The target is damage-inducible protein DinB.

Target sequence: MSALTLLRSLFAYQAWANDELLEKLESLDQHVHNEERHAAIRLIHHNHVVARIFSAHLGGASHGYSADNTADTPALAELRAAVATSDRWYLDYLEILSPPHLSEPVAFTFTDGDKGCMTRQEMLTHVVLHGGYHRGEIGRILAQLSITPQWDTFAVHLHQAEPTRATFIHMDAQRTL

Starting antibody Fv, with VH and VL each numbered sequentially: VH: QVQLQESGPGLVKPSETLSLTCTVSGFTIGGQFWHWVRQAPGKGLEWLGVINAIGITKYNTPFTSRLTISVDTSKNQFSLKLSSVTAADTAVYYCARSDPNAFDHWGQGTLVTVSS VL: EIVLTQSPDFQSVTPKEKVTITCRASQSVSTDLHWYQQKPDQSPKLLIKHASTLVSGIPSRFSGSGSGTDFTLTINSLEAEDAATYYCQQLLRMRGTFGQGTKLEIK

This is the structural model for those sequences.
Amino acid sequence: MSALTLLRSLFAYQAWANDELLEKLESLDQHVHNEERHAAIRLIHHNHVVARIFSAHLGGASHGYSADNTADTPALAELRAAVATSDRWYLDYLEILSPPHLSEPVAFTFTDGDKGCMTRQEMLTHVVLHGGYHRGEIGRILAQLSITPQWDTFAVHLHQAEPTRATFIHMDAQRTL
Amino acid sequence: QVQLQESGPGLVKPSETLSLTCTVSGFTIGGQFWHWVRQAPGKGLEWLGVINAIGITKYNTPFTSRLTISVDTSKNQFSLKLSSVTAADTAVYYCARSDPNAFDHWGQGTLVTVSS
Amino acid sequence: EIVLTQSPDFQSVTPKEKVTITCRASQSVSTDLHWYQQKPDQSPKLLIKHASTLVSGIPSRFSGSGSGTDFTLTINSLEAEDAATYYCQQLLRMRGTFGQGTKLEIK
Repeated sequence: MSALTLLRSLFAYQAWANDELLEKLESLDQHVHNEERHAAIRLIHHNHVVARIFSAHLGGASHGYSADNTADTPALAELRAAVATSDRWYLDYLEILSPPHLSEPVAFTFTDGDKGCMTRQEMLTHVVLHGGYHRGEIGRILAQLSITPQWDTFAVHLHQAEPTRATFIHMDAQRTL
Repeated sequence: QVQLQESGPGLVKPSETLSLTCTVSGFTIGGQFWHWVRQAPGKGLEWLGVINAIGITKYNTPFTSRLTISVDTSKNQFSLKLSSVTAADTAVYYCARSDPNAFDHWGQGTLVTVSS
Repeated sequence: EIVLTQSPDFQSVTPKEKVTITCRASQSVSTDLHWYQQKPDQSPKLLIKHASTLVSGIPSRFSGSGSGTDFTLTINSLEAEDAATYYCQQLLRMRGTFGQGTKLEIK
């Protein structure tokens, strides 16, 4: 499997995982869990801002963010639409690339003014890992409310998308919380 | 508020190169994808290719040997060159933006006639 | 190449009728199938994006449905101004194709 094929699979997973989580949050009564719902929205918004900053660097565009964690809290429906658009952008970006592009270095400036340089594949990998990091925090918030988080791991995604790839799996029996 | 406008010669002789420019206003060429689409008289829409702001392209398979799409971000423009044209290349040519995969903005189109 | 096949190619319709246009993709495009209206001598105009999302400013009589390979554009209570050619489009793997078009005329 090429790095490009793997990255396409990881971003397909991230799009699915993001939508599963946002759907779960939309199903919550906002009057019952207001503080926790707000905290979850803030974490997803942070993921989104980081994804938009990196997409600008990857695409050769300006982004206009002065920080990777902004003061605003968007409405959940607006955030869901924005995340979906961003996830589609990454999938389309990965389809226009060829393997040599992945190892090209991209020089950029962090939002605090420090200089950075990463290859495209390192930037893309960061966006996926960063996304998972904060989705994990949201899963903890849901668990603290005695709400079962979505079963939204990469292994689950692969077996739902390609049911024939596998050994027999008892999906519900594998959850431990 | 995003506007796209095609420009270039409306008449091209057979075997020559068709050359068009799309000027983008109200938006900076950047994180979006920029396309050329054509439509022969009385026929359907045909996607030609795409470019992004860093110059990476993808072309519709029949055109890979004849088509070049380029971008000039300093002028906020992207361009089409189609070499070795024949009467079959007579069409209205559109530039369009996708965000990311639906064409949400189109130019008004320009007719290019290939005739001696 | 993903082939998009529309049905019908042509339909003569009476105002106020419900009109259904279908688009079948040769491979799954998930929900990334989009619909356009084109009137004579005009650019295509995006009506529906991502199978079912109505674009701002488009009349609510237009709707879309479907996923995977089978998609439908519906016009509830057709208006005379809806006489046009309709196209479906996909851009999977950044390789675009359009359906062959469906021309609607008013009886």

The structures and binding effects described here are computed predictions, and experiments might show something different.

The first design carries VL M94R in CDR-L3, where the original methionine lies against Asp92 and Glu95 of a target helix. Once this replacement is introduced, the antibody is predicted to become a weaker binder. The variant cannot be placed reliably on the target, so it is unclear why arginine fares poorly beside these acidic residues. VL Met94 is retained.

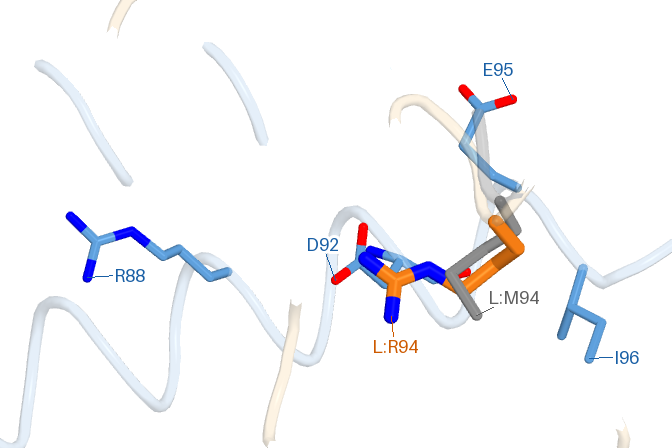
VL M94R is overlaid on the earlier pose, with the old side chain in gray, the new one in orange, and target Arg88, Asp92, Glu95 and Ile96 in blue. The close-ups each come from a single predicted structure, whose polar contacts are dashed; the discussion ignores those that don't recur across predictions.

In CDR-H1, VH F33K replaces a phenylalanine that rests on target Trp89, Asp92, Tyr93 and Ile96. If tested, this design is expected to come out behind the starting one, which remains the best design so far. Its bound arrangement is uncertain, but a narrow, charged lysine is probably a poor substitute for a flat ring on this largely hydrophobic helix face.

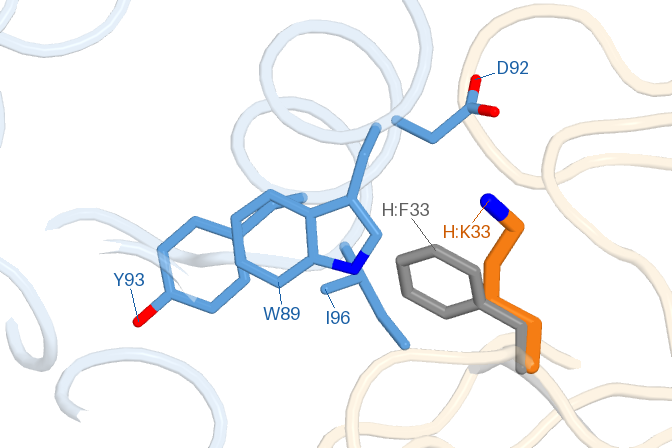
VH F33K is overlaid on the earlier pose beside target Trp89, Asp92, Tyr93 and Ile96.

VH G30V adds a side chain to the same loop, at a glycine that only grazes target Gly59 and Ala61. For this replacement, the model expects binding to fall, and the glycine stays. No dependable structure emerges to explain the result, although a branched valine may restrict backbone shapes that glycine allows.

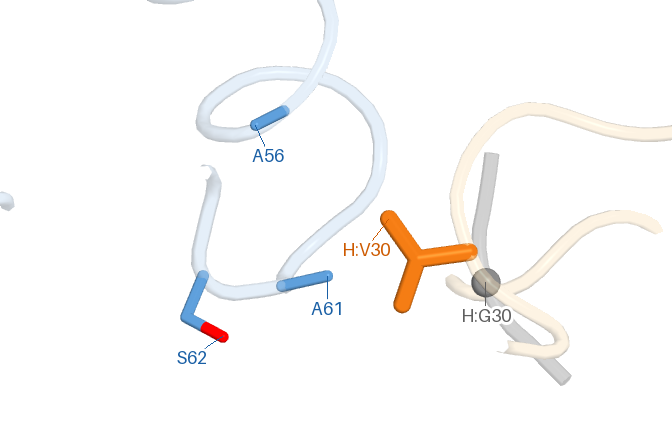
VH G30V is shown with target Ala56, Ala61 and Ser62.

VH P100D changes a CDR-H3 proline that sits against target Arg88 and Trp89. On evaluation, this design is predicted to bind far more strongly than the starting one, and it becomes the best design so far. The aspartate touches and hydrogen-bonds to target Thr85 and forms a salt bridge with Arg88. Elsewhere, VH Lys58 gains a salt bridge with target Glu95, while VH Asn101 now contacts target Arg88 and hydrogen-bonds to Asp92. The gain plausibly comes from giving the target's polar groups a partner, and perhaps from freeing the loop of the proline ring.

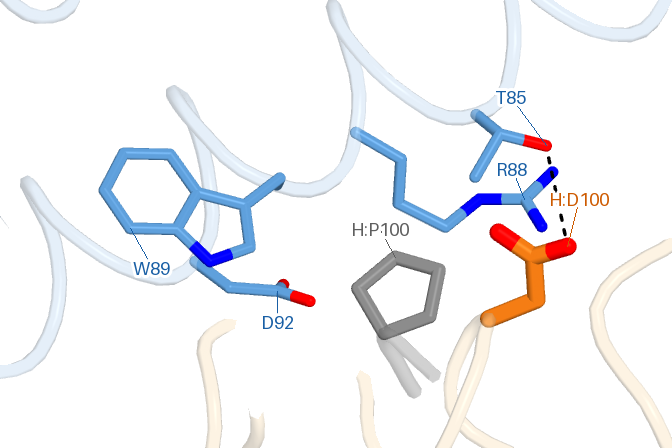
VH P100D is shown with target Thr85, Arg88, Trp89 and Asp92.

On this background, VH F33I puts an aliphatic side chain in place of the ring that covers target Trp89, Asp92, Tyr93 and Ile96. The prediction marks it as probably a far worse binder, and it is set aside. Its contacts cannot be assigned with confidence. Since isoleucine is also nonpolar, the result suggests that the size or flatness of the ring matters beyond hydrophobicity alone.

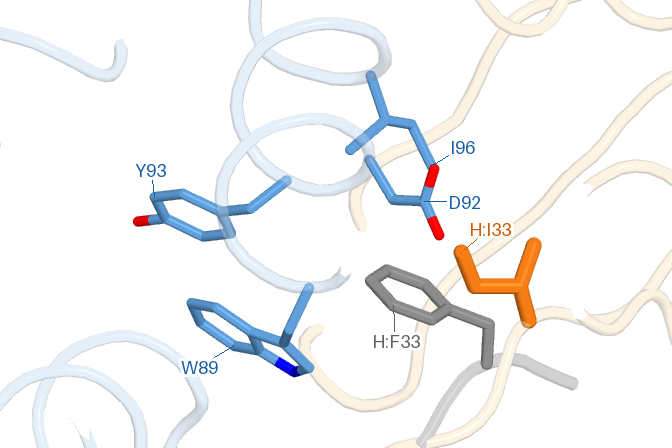
VH F33I appears beside target Trp89, Asp92, Tyr93 and Ile96.

VH N101R alters the CDR-H3 asparagine that contacts target Arg88 and hydrogen-bonds to Asp92. Once arginine is introduced, the antibody is predicted to become a much tighter binder, and the replacement is carried forward with VH P100D. The new side chain lies along target Arg88 and Asp92 and forms a salt bridge with the latter. This charge pairing appears to outweigh the accompanying loss of the salt bridge between VL Asp32 and target Arg88.

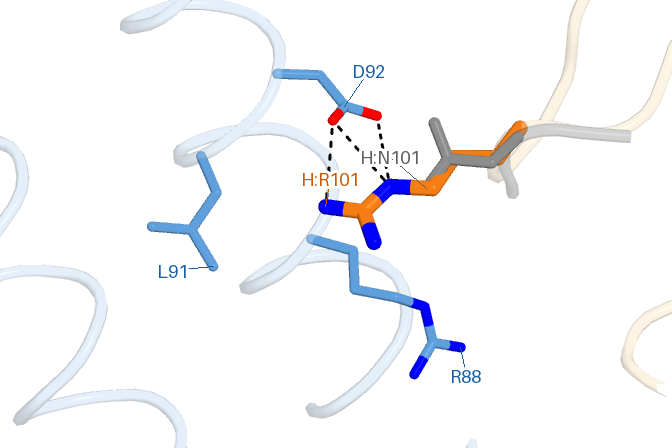
VH N101R is shown with target Arg88, Leu91 and Asp92.

VH R101L exchanges that arginine, with its contact to target Arg88 and salt bridge to Asp92, for leucine. If tested, the design is expected to come out far behind the best design so far. The model gives it no trustworthy placement, but leucine can offer the target aspartate neither a charge nor a hydrogen bond, which may account for the loss.

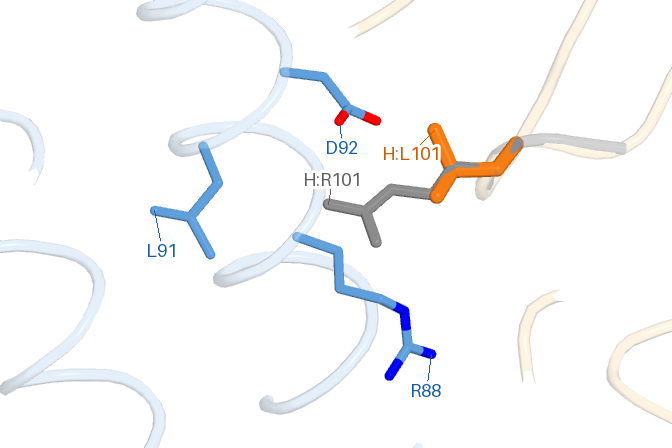
VH R101L is overlaid on the earlier pose near target Arg88, Leu91 and Asp92.

VH R101M instead puts a flexible, unbranched methionine where the arginine meets target Arg88 and Asp92. Here the model expects binding to fall steeply. Methionine makes only marginal contact with target Asp92. In addition, VH Phe33 loses its contact with target Trp89, and VH Lys58 loses both its salt bridge to target Glu95 and its contact with Ile96. A long side chain without the charge seems insufficient to hold the surrounding interface in place.

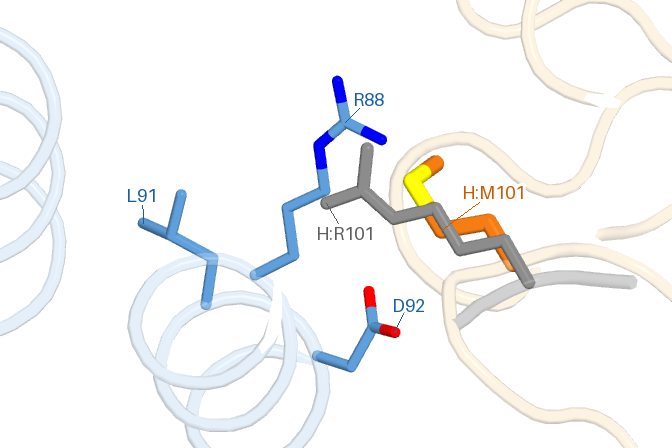
VH R101M is drawn with target Arg88, Leu91 and Asp92.

VH R101Y substitutes an aromatic ring and a hydroxyl for the same arginine at target Arg88 and Asp92. When evaluated, this design is predicted to bind far more weakly than the best design so far, so VH Arg101 stays. How the tyrosine would sit is unresolved. Asparagine, leucine, methionine and tyrosine all rank well below arginine, which points to the positive charge facing target Asp92 as the likely distinction.

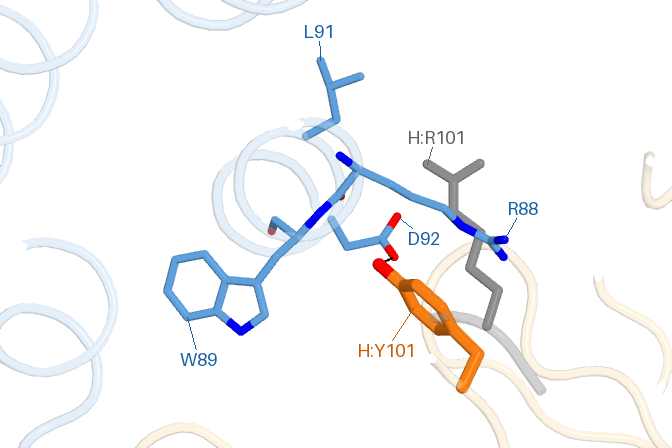
VH R101Y appears with target Arg88, Trp89, Leu91 and Asp92.

In CDR-H2, VH I56A shortens an isoleucine that touches target Ile96, Leu97 and His101. The computed assessment is that this is probably a better binder, and it becomes the best design so far. Alanine keeps only the contact with target Ile96. However, VH Ile54 now reaches target Tyr93 and His101, and VH Gly31 forms a backbone-to-backbone hydrogen bond with target Gly59. Removing bulk may allow the neighboring parts of both loops to settle closer to the target.

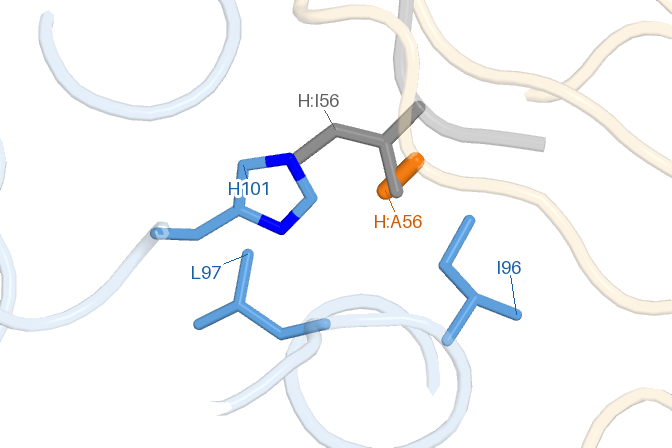
VH I56A is shown with target Ile96, Leu97 and His101.

VH N52L, also in CDR-H2, replaces an asparagine that lies against target Ile96. Once leucine is introduced, the antibody is predicted to be neither a tighter nor a weaker binder, and the asparagine is kept. Leucine touches target Tyr93 as well as Ile96. VH Val50 gains contact with target Ile96 and VH Ala56 with target His101, while VH Ile54 trades target His101 for Gly59. The packing seems to be redistributed without a net benefit.

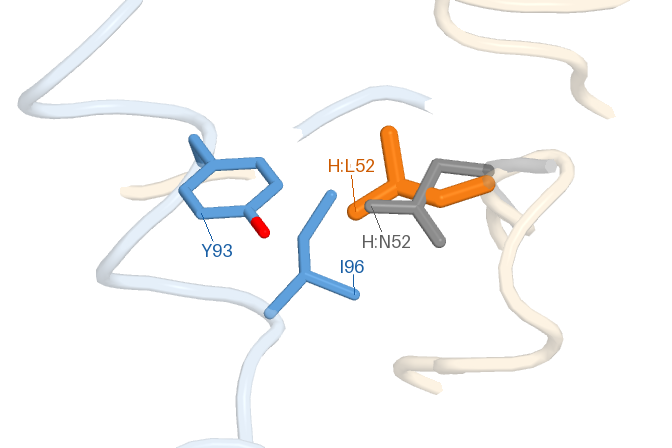
VH N52L is drawn beside target Tyr93 and Ile96.

VL D32Q removes the charge from a CDR-L1 aspartate that by now only brushes target Arg88. If tested, this design is expected to come out level with the best design so far, and it is not adopted. Glutamine rests against target Arg88 and VL Arg93 gains a salt bridge with target Glu95. Meanwhile, VH Lys58 loses its hydrogen bond to the backbone of that glutamate, and VH Arg101 comes close to the like charge of target Arg88. These changes may roughly cancel.

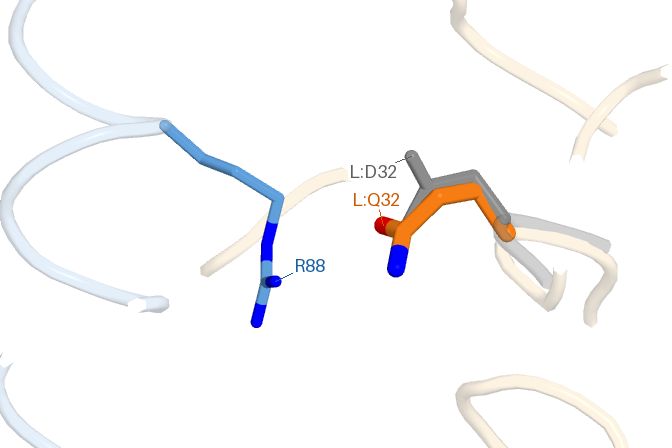
VL D32Q is shown next to target Arg88.

VH A56V enlarges the CDR-H2 alanine, whose contact is with target Ile96. For this replacement, the model expects binding to fall sharply, so alanine is retained. Valine reaches target Ile96, Leu97 and His101, just as isoleucine did. Both of these β-branched residues rank below alanine, suggesting that bulk near the backbone is unfavorable here even when it adds contacts. The contacts alone do not explain the size of the drop.

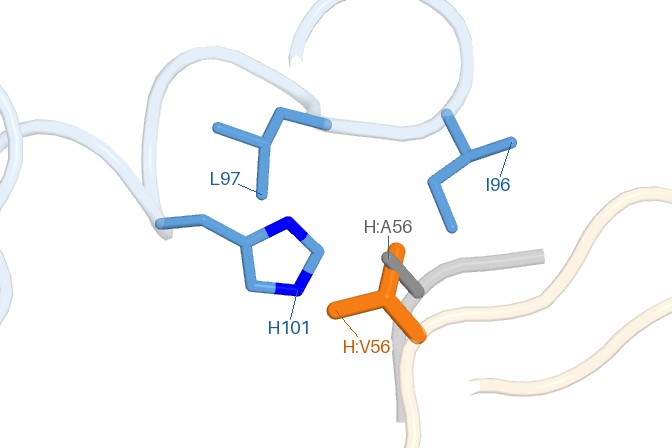
VH A56V appears with target Ile96, Leu97 and His101.

VH F33R places arginine where phenylalanine spans target Trp89, Asp92, Tyr93 and Ile96. On evaluation, the design is predicted to bind much more weakly than the best design so far, and phenylalanine stays. Arginine touches target Trp89 and Asp92 and hydrogen-bonds to the tryptophan's backbone, but no longer covers Tyr93 or Ile96. The hydrogen bond between VH Gly31 and target Gly59 disappears, and VH Arg101 approaches the positive charge of target Arg88. Together with the lysine and isoleucine results, this suggests that the aromatic ring fits the whole patch better than the alternatives tried.

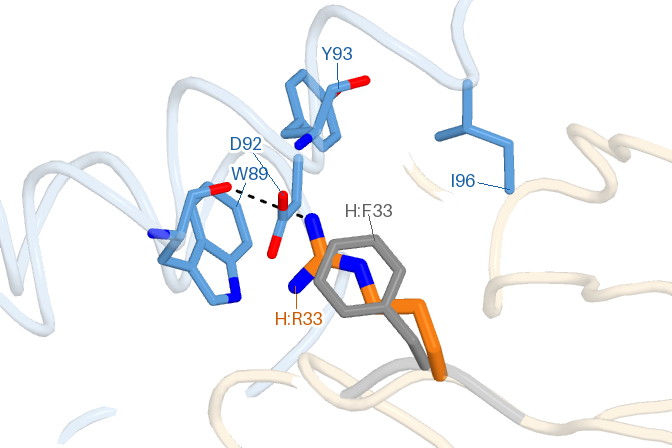
VH F33R is drawn with target Trp89, Asp92, Tyr93 and Ile96.

VL M94S puts a small polar residue in place of the methionine, which now contacts target Asp92, Glu95 and Ile96. The prediction marks this as probably a neutral change, and it is not carried forward. Serine touches only target Glu95. VL Arg93 gains a salt bridge to that glutamate, while VH Lys58 loses its hydrogen bond to the glutamate's backbone. Methionine's wider packing thus appears dispensable or compensated, so the earlier arginine may have suffered from its own size or charge.

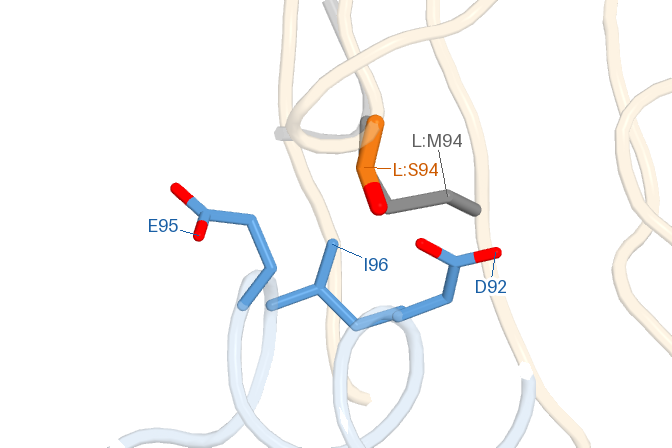
VL M94S is shown with target Asp92, Glu95 and Ile96.

VH D100Q replaces the CDR-H3 aspartate that hydrogen-bonds to target Thr85 and forms a salt bridge with Arg88. Once glutamine is introduced, predicted binding is neither tighter nor weaker, and the aspartate remains. Glutamine lies against both target residues, hydrogen-bonding to the backbone of Thr85 and to Arg88. A negative charge therefore seems unnecessary here, and the advantage over proline more likely reflects hydrogen bonding, backbone freedom or both.

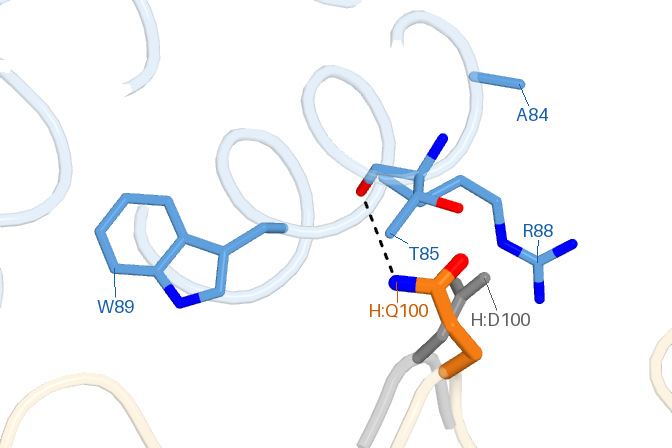
VH D100Q appears with target Ala84, Thr85, Arg88 and Trp89.

The best design overall combines VH I56A, P100D and N101R with an unchanged VL. It is predicted to bind far more strongly than the starting design, and its interface is modelled with confidence.

Its sequence is: VH: QVQLQESGPGLVKPSETLSLTCTVSGFTIGGQFWHWVRQAPGKGLEWLGVINAIGATKYNTPFTSRLTISVDTSKNQFSLKLSSVTAADTAVYYCARSDDRAFDHWGQGTLVTVSS VL: EIVLTQSPDFQSVTPKEKVTITCRASQSVSTDLHWYQQKPDQSPKLLIKHASTLVSGIPSRFSGSGSGTDFTLTINSLEAEDAATYYCQQLLRMRGTFGQGTKLEIK

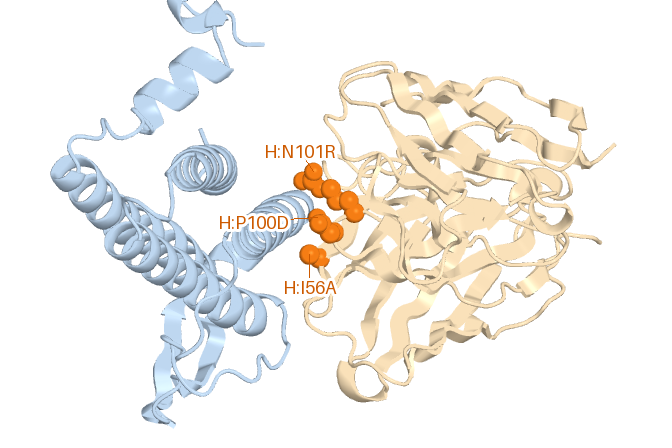
The whole final complex is shown with the target in pale blue, the antibody in pale orange, and the side chains of VH I56A, P100D and N101R as orange spheres.

The predictions favor a binder that engages both the polar and the hydrophobic parts of the target's helical surface from Thr85 to Ile96. On the polar side, they favor arginine at VH 101, paired with target Asp92, and a hydrogen-bonding residue at VH 100, either aspartate or glutamine, facing target Thr85 and Arg88. On the hydrophobic side, they favor phenylalanine at VH 33 over target Trp89, Tyr93 and Ile96, and a small alanine at VH 56, which seems to let VH Ile54 reach the target. VH Gly31 adds backbone hydrogen bonds and VH Lys58 a salt bridge with target Glu95, although neither position is varied here.

There is latitude for leucine at VH 52, glutamine at VL 32 and serine at VL 94, each individually, with no predicted gain. The predictions argue against uncharged residues at VH 101, proline at VH 100, loss of the ring at VH 33, β-branched side chains at VH 56, valine at VH 30 and arginine at VL 94.